User: The target is a Pseudomonas rhodanese domain-containing protein: MPPIFLALSFFSVAATAAEVDQQAAVAALEKPQAVLIGIDTRETFADSALPDTRHLSLEDVTTKVPEVAPDKNTPIVLYAASARRSSIAQDSLTALGYRQVINGGSYYGLKKALQQDEAQN
The starting design is a 77-residue minibinder: SKLEDILEELFKKYKVPEELQDETRRGVAMDMADKVEEGEAESIDSFSSEALRKIVKLVILDLGYLLRLRGEKSYLN

Co-folded model of the target and the binder:
């Protein structure tokens, strides 16, 4: 049934053309030049967002990202309230020409991955 | 159910087309399952009304934004 599969499966498939990679996100955040961007996270998490988060809205991310990462080789780690939203932002920044756009997925998923990495190191 | 009541309320509030409501329900179920797997929630039955409202709202907003990105008429403006 193409229409039913097309409706949400396309949203999921198209929106997640790039996939969450928590290990890559944790590794990238060890680099001092990496920029951590939370998509619409000020409104969702306020002061409980991950430390050093630069907050951008999904509607503004492509116009505002040069303010926080002017070099398109800058490693960028994205997260949001949902992996769906961080994947949309990843596709947008990759299309804009950013070469290292890493999808950190959901806030809780990335937070858990960072805590597990800290406990092992 | 509590989730179904919230879905009906928010579908009406955001004017979500009927043909997208089943997709929205699946997205909500996926997000709830993810939160249980990630440890944010203890079980699928542990969500407060406030938590469910946030999940439903997020899925509705995400799907509306995806329609806009595809150049389609979105129920969000």
């Amino acid at each position: 049934m193409p229409p039913i599969f097309l409706a949400l499966s396309f949203f999921s498939v198209a929106a997640t053309a790039a996939e969450v990679d928590q290990q890559a996100a944790v590794a990238a955040l060890e680099k001092p030049q990496a920029v951590l961007i939370g998509i619409d996270t000020r409104e969702t998490f306020a002061d409980s967002a991950l430390p050093d988060t630069r907050h951008l809205s999904l509607e503004d991310v492509t116009t505002k990202v040069p303010e926080v990462a002017p070099d398109k080789n800058t490693p960028i780690v994205l997260y949001a309230a949902s992996a769906r939203r961080s994947s949309i932002a990843q596709d947008s920044l990759t299309a804009l020409g950013y070469r290292q756009v890493i999808n950190g997925g959901s806030y809780y998923g990335l937070k858990k991955a960072l805590q597990q990495d800290e406990a092992q190191n | 159910s509590k989730l179904e009541d919230i879905l009906e309320e928010l579908f009406k509030k955001y004017k979500v087309p009927e043909e997208l409501q089943d997709e929205t329900r699946r997205g909500v179920a996926m997000d709830m399952a993810d939160k249980v797997e990630e440890g944010e929630a203890e079980s699928i039955d542990s969500f407060s009304s406030e938590a469910l409202r946030k999940i439903v709202k997020l899925v509705i907003l995400d799907l509306g934004y995806l329609l806009r990105l595809r150049g389609e008429k979105s129920y969000l403006n």
How does it sit on the target?

Advisor: From binder helix 2, D31 forms a salt bridge with target R84, while E38 hydrogen-bonds to target S106 and rests against G109. The binder's loop residue E40 lies against target Y108. From helix 3, D62 pairs with target R84 and R85, Y65 meets target L58, and L66 meets target F11 and I88. Every structure and binding effect here is computed rather than measured.

User: I'm curious whether D31→T is predicted to hold the target more firmly than the start.

Advisor: No, less firmly in the model. No reliable bound arrangement emerges, but neutral threonine cannot replace aspartate's salt bridge to target R84, which is the likely cost.

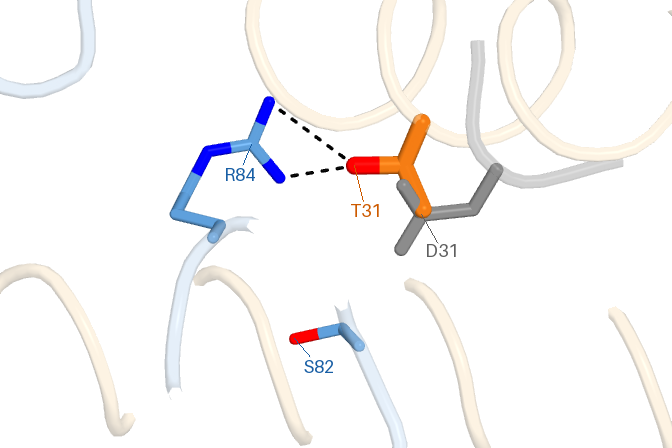
D31→T near target S82 and R84, with the old side chain gray, the new one orange and target residues blue. Throughout, dashed lines are the polar contacts of just the one model drawn; some don't hold up in repeat predictions, and the text doesn't count them.

User: Would E23→P + R68→N make a stronger or weaker candidate?

Advisor: Weaker, the prediction suggests. Binder E23 only grazes target S9, R68 has no consistent partner, and the variant's placement is uncertain. Proline may disturb helix 2, but the mutations' effects cannot be separated.

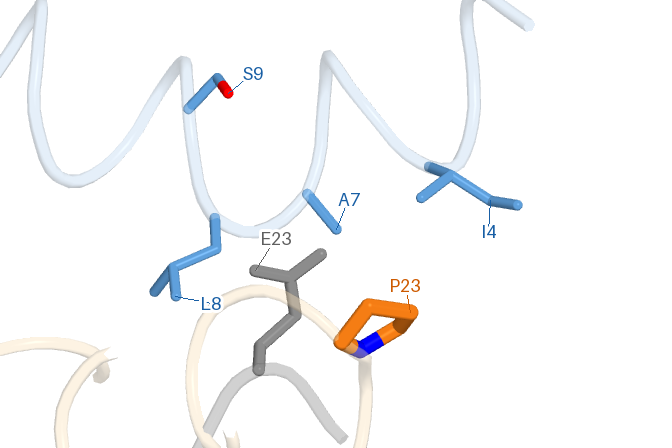
E23→P overlaid on the earlier pose, near target I4, A7, L8 and S9.

User: Would E23→R alone bind better or worse than the start?

Advisor: Worse, as modelled. It reverses a charge near target S9, and no dependable pose results. The faint original contact does little to explain the loss.

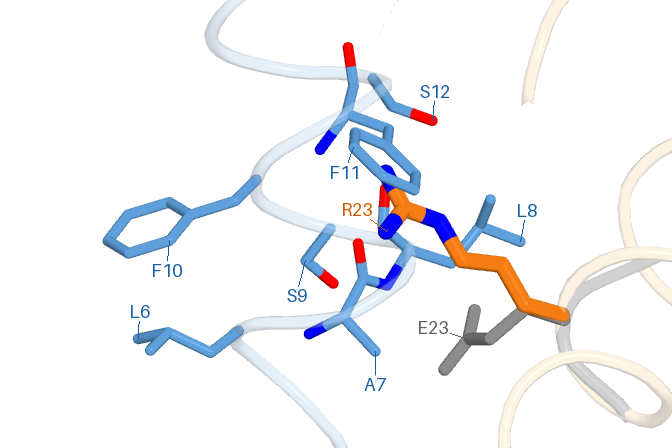
E23→R overlaid on the earlier pose, beside target L6 through S12.

User: Is the binder worse after D31→T + Y65→F?

Advisor: Yes, it is predicted to bind worse, with no clear docking position. It gives up the charge facing target R84 and the hydroxyl on the ring beside target L58. D31→T is unfavorable alone, so phenylalanine may not be to blame.

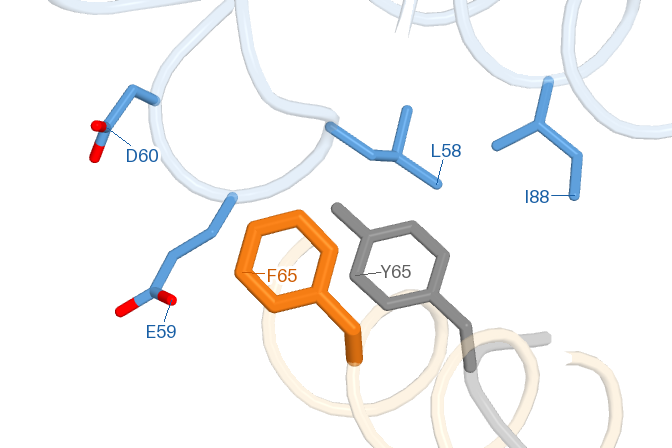
Y65→F near target L58, E59, D60 and I88.

User: Does Y65→I leave the target more firmly bound?

Advisor: Yes, more firmly by prediction. Isoleucine keeps tyrosine's contact with target L58 and adds E59, while binder D62 gains packing against target L58 and R85. A more compact hydrophobic side chain may let helix 3 settle closer. This variant becomes the current lead.

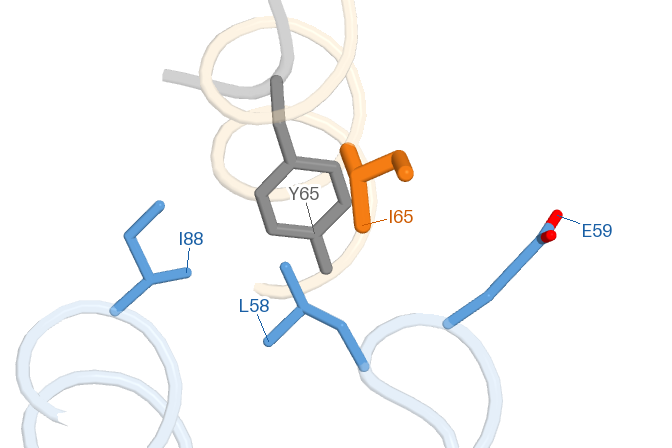
Y65→I near target L58, E59 and I88.

User: Would adding D31→W make that lead stronger or weaker?

Advisor: Much weaker, computationally, and the binder cannot be placed with confidence. Tryptophan, like threonine, removes the charge paired with target R84. Losses with both a small and a large replacement suggest that the salt bridge matters.

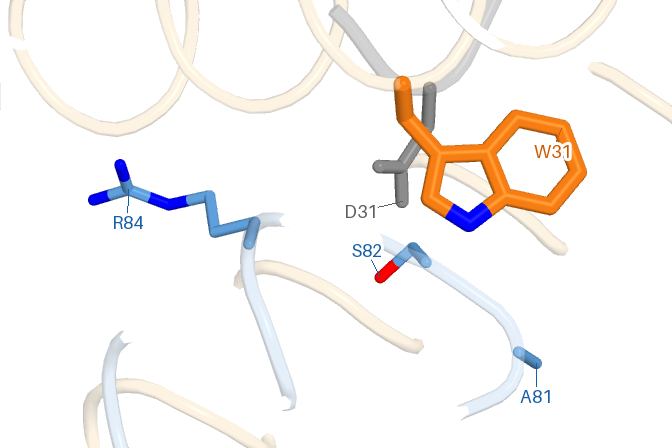
D31→W near target A81, S82 and R84.

User: Would D62→E bind better or worse than the current lead?

Advisor: Far worse, in the prediction. Binder D62 nestles against target L58, R84 and R85, forming salt bridges with the arginines. Glutamate keeps the charge but yields no trustworthy pose, so its extra methylene may push the carboxylate out of a snug site.

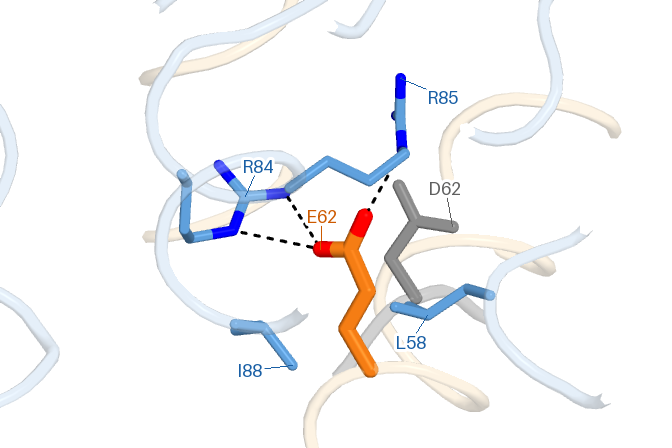
D62→E near target L58, R84, R85 and I88.

User: Is binding worse after L66→F?

Advisor: No, predicted binding is about the same. In the current lead, binder L66 only brushes target I88, whereas phenylalanine packs against it. That fuller hydrophobic contact brings no evident advantage, and leucine stays.

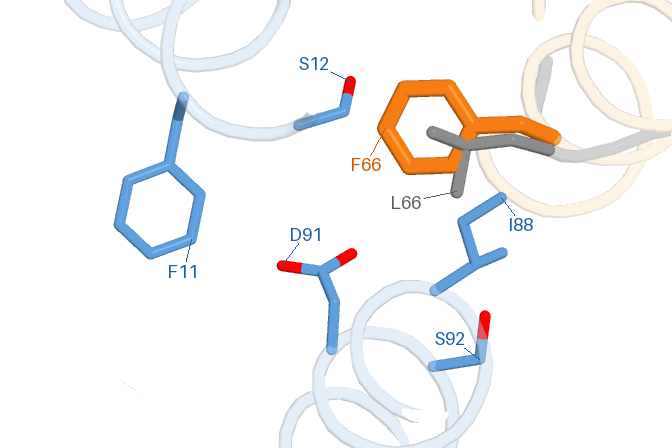
L66→F near target F11, S12, I88, D91 and S92.

User: I wonder whether E38→R + R70→E gives a firmer hold.

Advisor: No, the computed hold is far weaker, with no settled pose. Binder E38 hydrogen-bonds to target S106 and leans on Y108, while binder R70 forms a salt bridge with target D91. Reversing both charges could disrupt either site, and glutamate may repel target D91, but neither mutation is isolated.

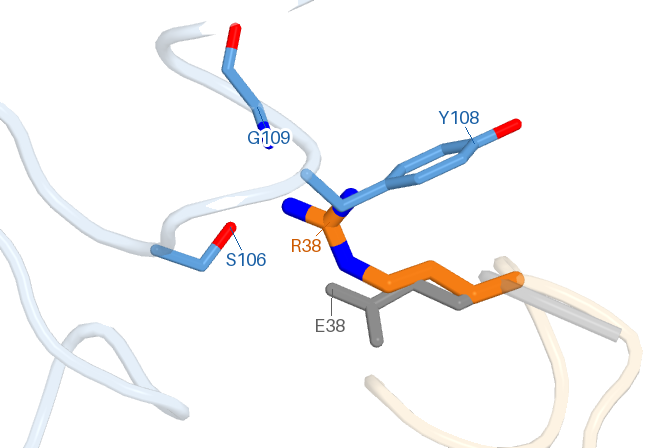
E38→R overlaid on the earlier pose, near target S106, Y108 and G109.

User: Is G27→Y a stronger or weaker candidate?

Advisor: Weaker, the model suggests. Glycine scarcely reaches target V13 and R84, while tyrosine presses against R84 and I88, and the binder shifts. Binder M30 gains contact with target A83 and binder D34 hydrogen-bonds to that residue's backbone, but binder D62 loses its packing against target L58, R84 and R85. The ring may wedge a more valuable contact apart.

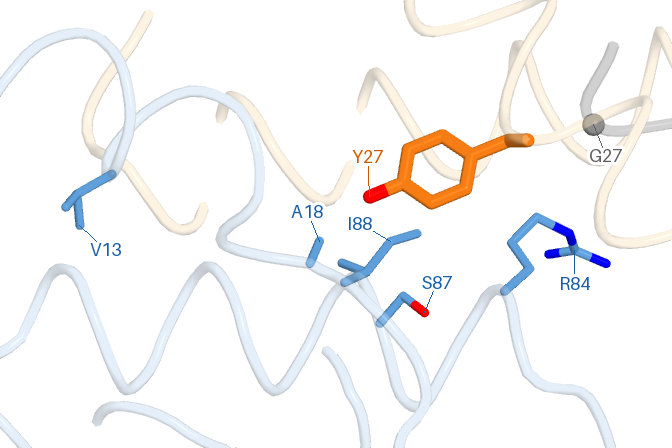
G27→Y near target V13, A18, R84, S87 and I88.

User: Would D34→E + E38→D bind better or worse than the current lead?

Advisor: Better, as predicted. Where binder D34 skims target S82 and A83, the longer E34 packs against both and hydrogen-bonds to the A83 backbone. Binder D38 retains the contacts with target S106 and Y108 and adds a backbone hydrogen bond to target K112. Elsewhere, binder E23 gains a hydrogen bond to the target V13 backbone, and binder R68 loses a salt bridge with target E59.

With charge unchanged, better-matched reach is a plausible reason, though neither mutation can take sole credit. Both carry forward.

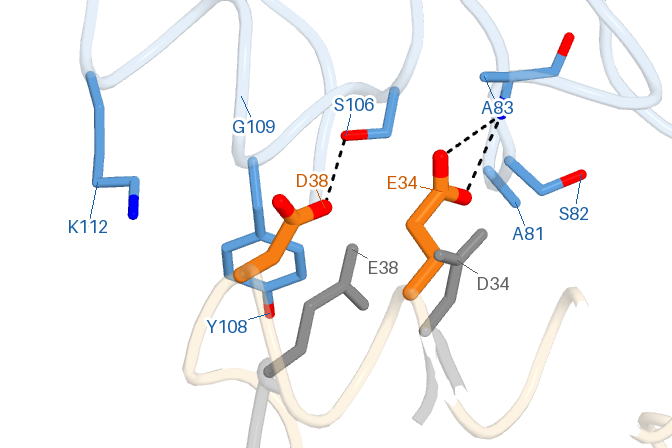
D34→E + E38→D near target A81 through A83, S106, Y108, G109 and K112.

User: Is this new lead a worse binder after D62→Y?

Advisor: Yes, it is expected to bind far worse, and its position is unresolved. A bulky neutral ring cannot reproduce the salt bridges to target R84 and R85, and probably crowds the space beside target L58.

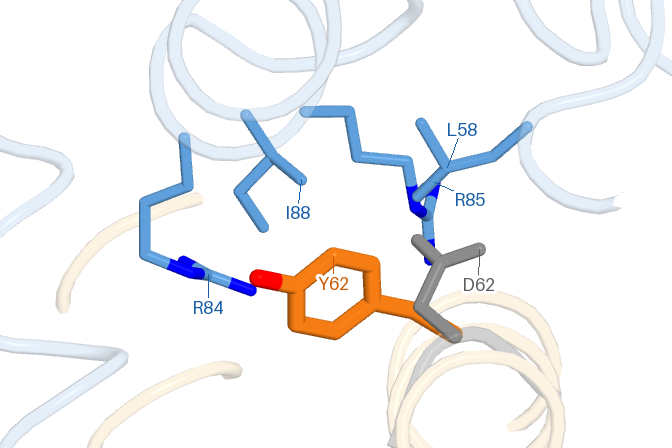
D62→Y near target L58, R84, R85 and I88.

User: Does R70→K hold the target more firmly?

Advisor: No, about as firmly in the model. Arginine now lies against target F11, whereas lysine lightly touches target A7 and F10. The charge is preserved and that particular packing seems dispensable. The current lead keeps R70.

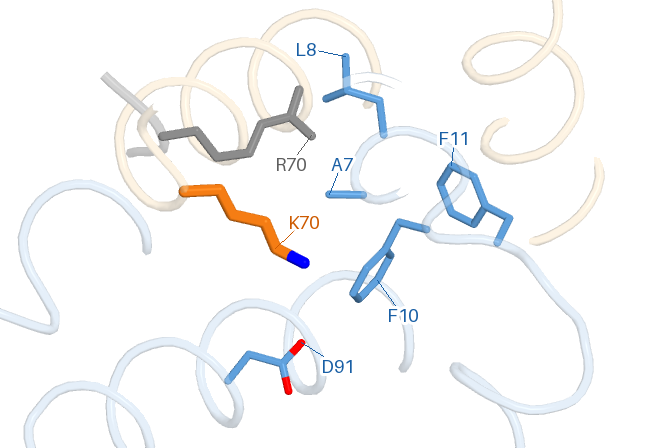
R70→K near target A7, L8, F10, F11 and D91.

User: Would L66→A be a stronger or weaker candidate?

Advisor: Much stronger, by prediction. Leucine makes only glancing contact with target F11, V13 and I88, while alanine sits against I88. Binder L69 gains packing with target L58 and V61, and binder K57 forms a salt bridge with target E43, although the binder's own L58 loses contact with target R85.

Phenylalanine also reaches target I88, without benefit in an earlier lead, so the gain more likely comes from a small, helix-friendly residue letting its neighbors engage. This variant becomes the current lead.

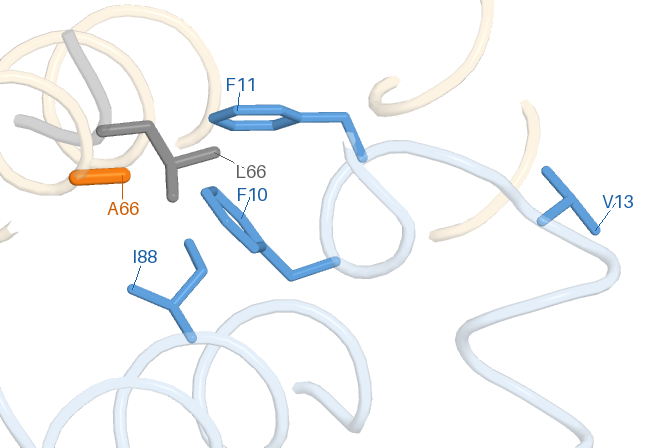
L66→A near target F10, F11, V13 and I88.

User: Would E40→Q + D62→R bind better or worse than that?

Advisor: Far worse, as computed, with no convincing bound arrangement. Glutamine neutralizes the side chain beside target Y108, and arginine puts positive charge where aspartate pairs with target R84 and R85. Repulsion there is plausible, though E40→Q may contribute.

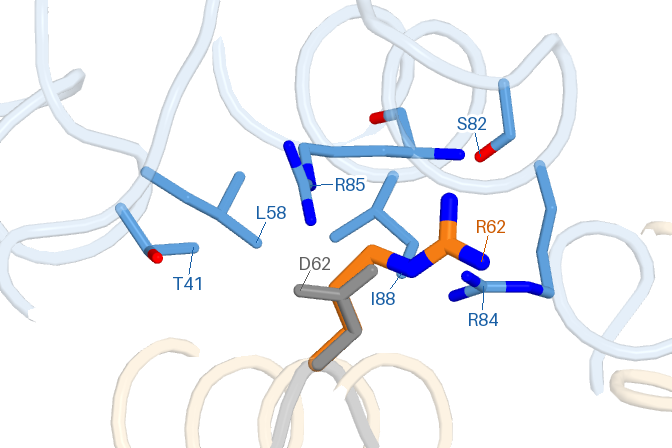
D62→R overlaid on the earlier pose, near target T41, L58, S82, R84, R85 and I88.

User: Is the current lead worse after E23→R?

Advisor: No, modelled binding is about the same, and E23 stays. Glutamate now just grazes target S12, and arginine finds no lasting partner. The same mutation sets the starting design back, so its effect appears to depend on the surrounding interface.

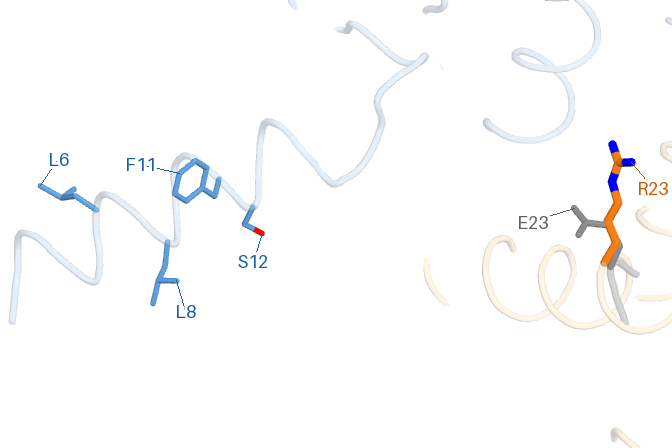
E23→R near target L6, L8, F11 and S12.

User: Which design comes out best overall?

Advisor: The one carrying D34→E + E38→D + Y65→I + L66→A, which has a confidently modelled interface and is predicted to bind far better than the start.
Its sequence is: SKLEDILEELFKKYKVPEELQDETRRGVAMDMAEKVEDGEAESIDSFSSEALRKIVKLVILDLGIALRLRGEKSYLN

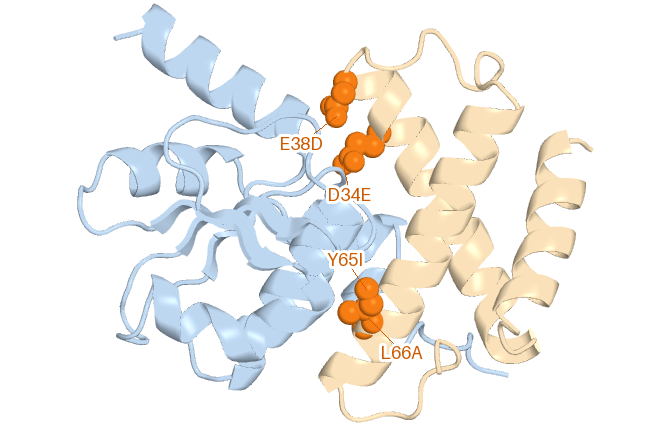
The final complex, with the target pale blue, the binder pale orange and side chains that differ from the start as orange spheres.

User: What does this target want from a binder?

Advisor: The predictions favor aspartates at binder positions 31 and 62, with D31 facing target R84 and D62 engaging R84 and R85. At 62, even glutamate fares badly. They also favor binder E34 and D38 as a pair, reaching target S82, A83, S106, Y108 and K112.

On helix 3, they favor compact hydrophobic side chains: isoleucine at 65 against target L58 and E59, and alanine at 66 against target I88. In that arrangement, binder L69 meets target L58 and V61, binder V59 meets target R84, and binder K57 pairs with target E43, though no variant tests those binder positions.

The predictions argue against removing the charge at binder position 31, lengthening or replacing the aspartate at 62, and placing a large ring at 27, where new contacts come at the expense of D62's packing.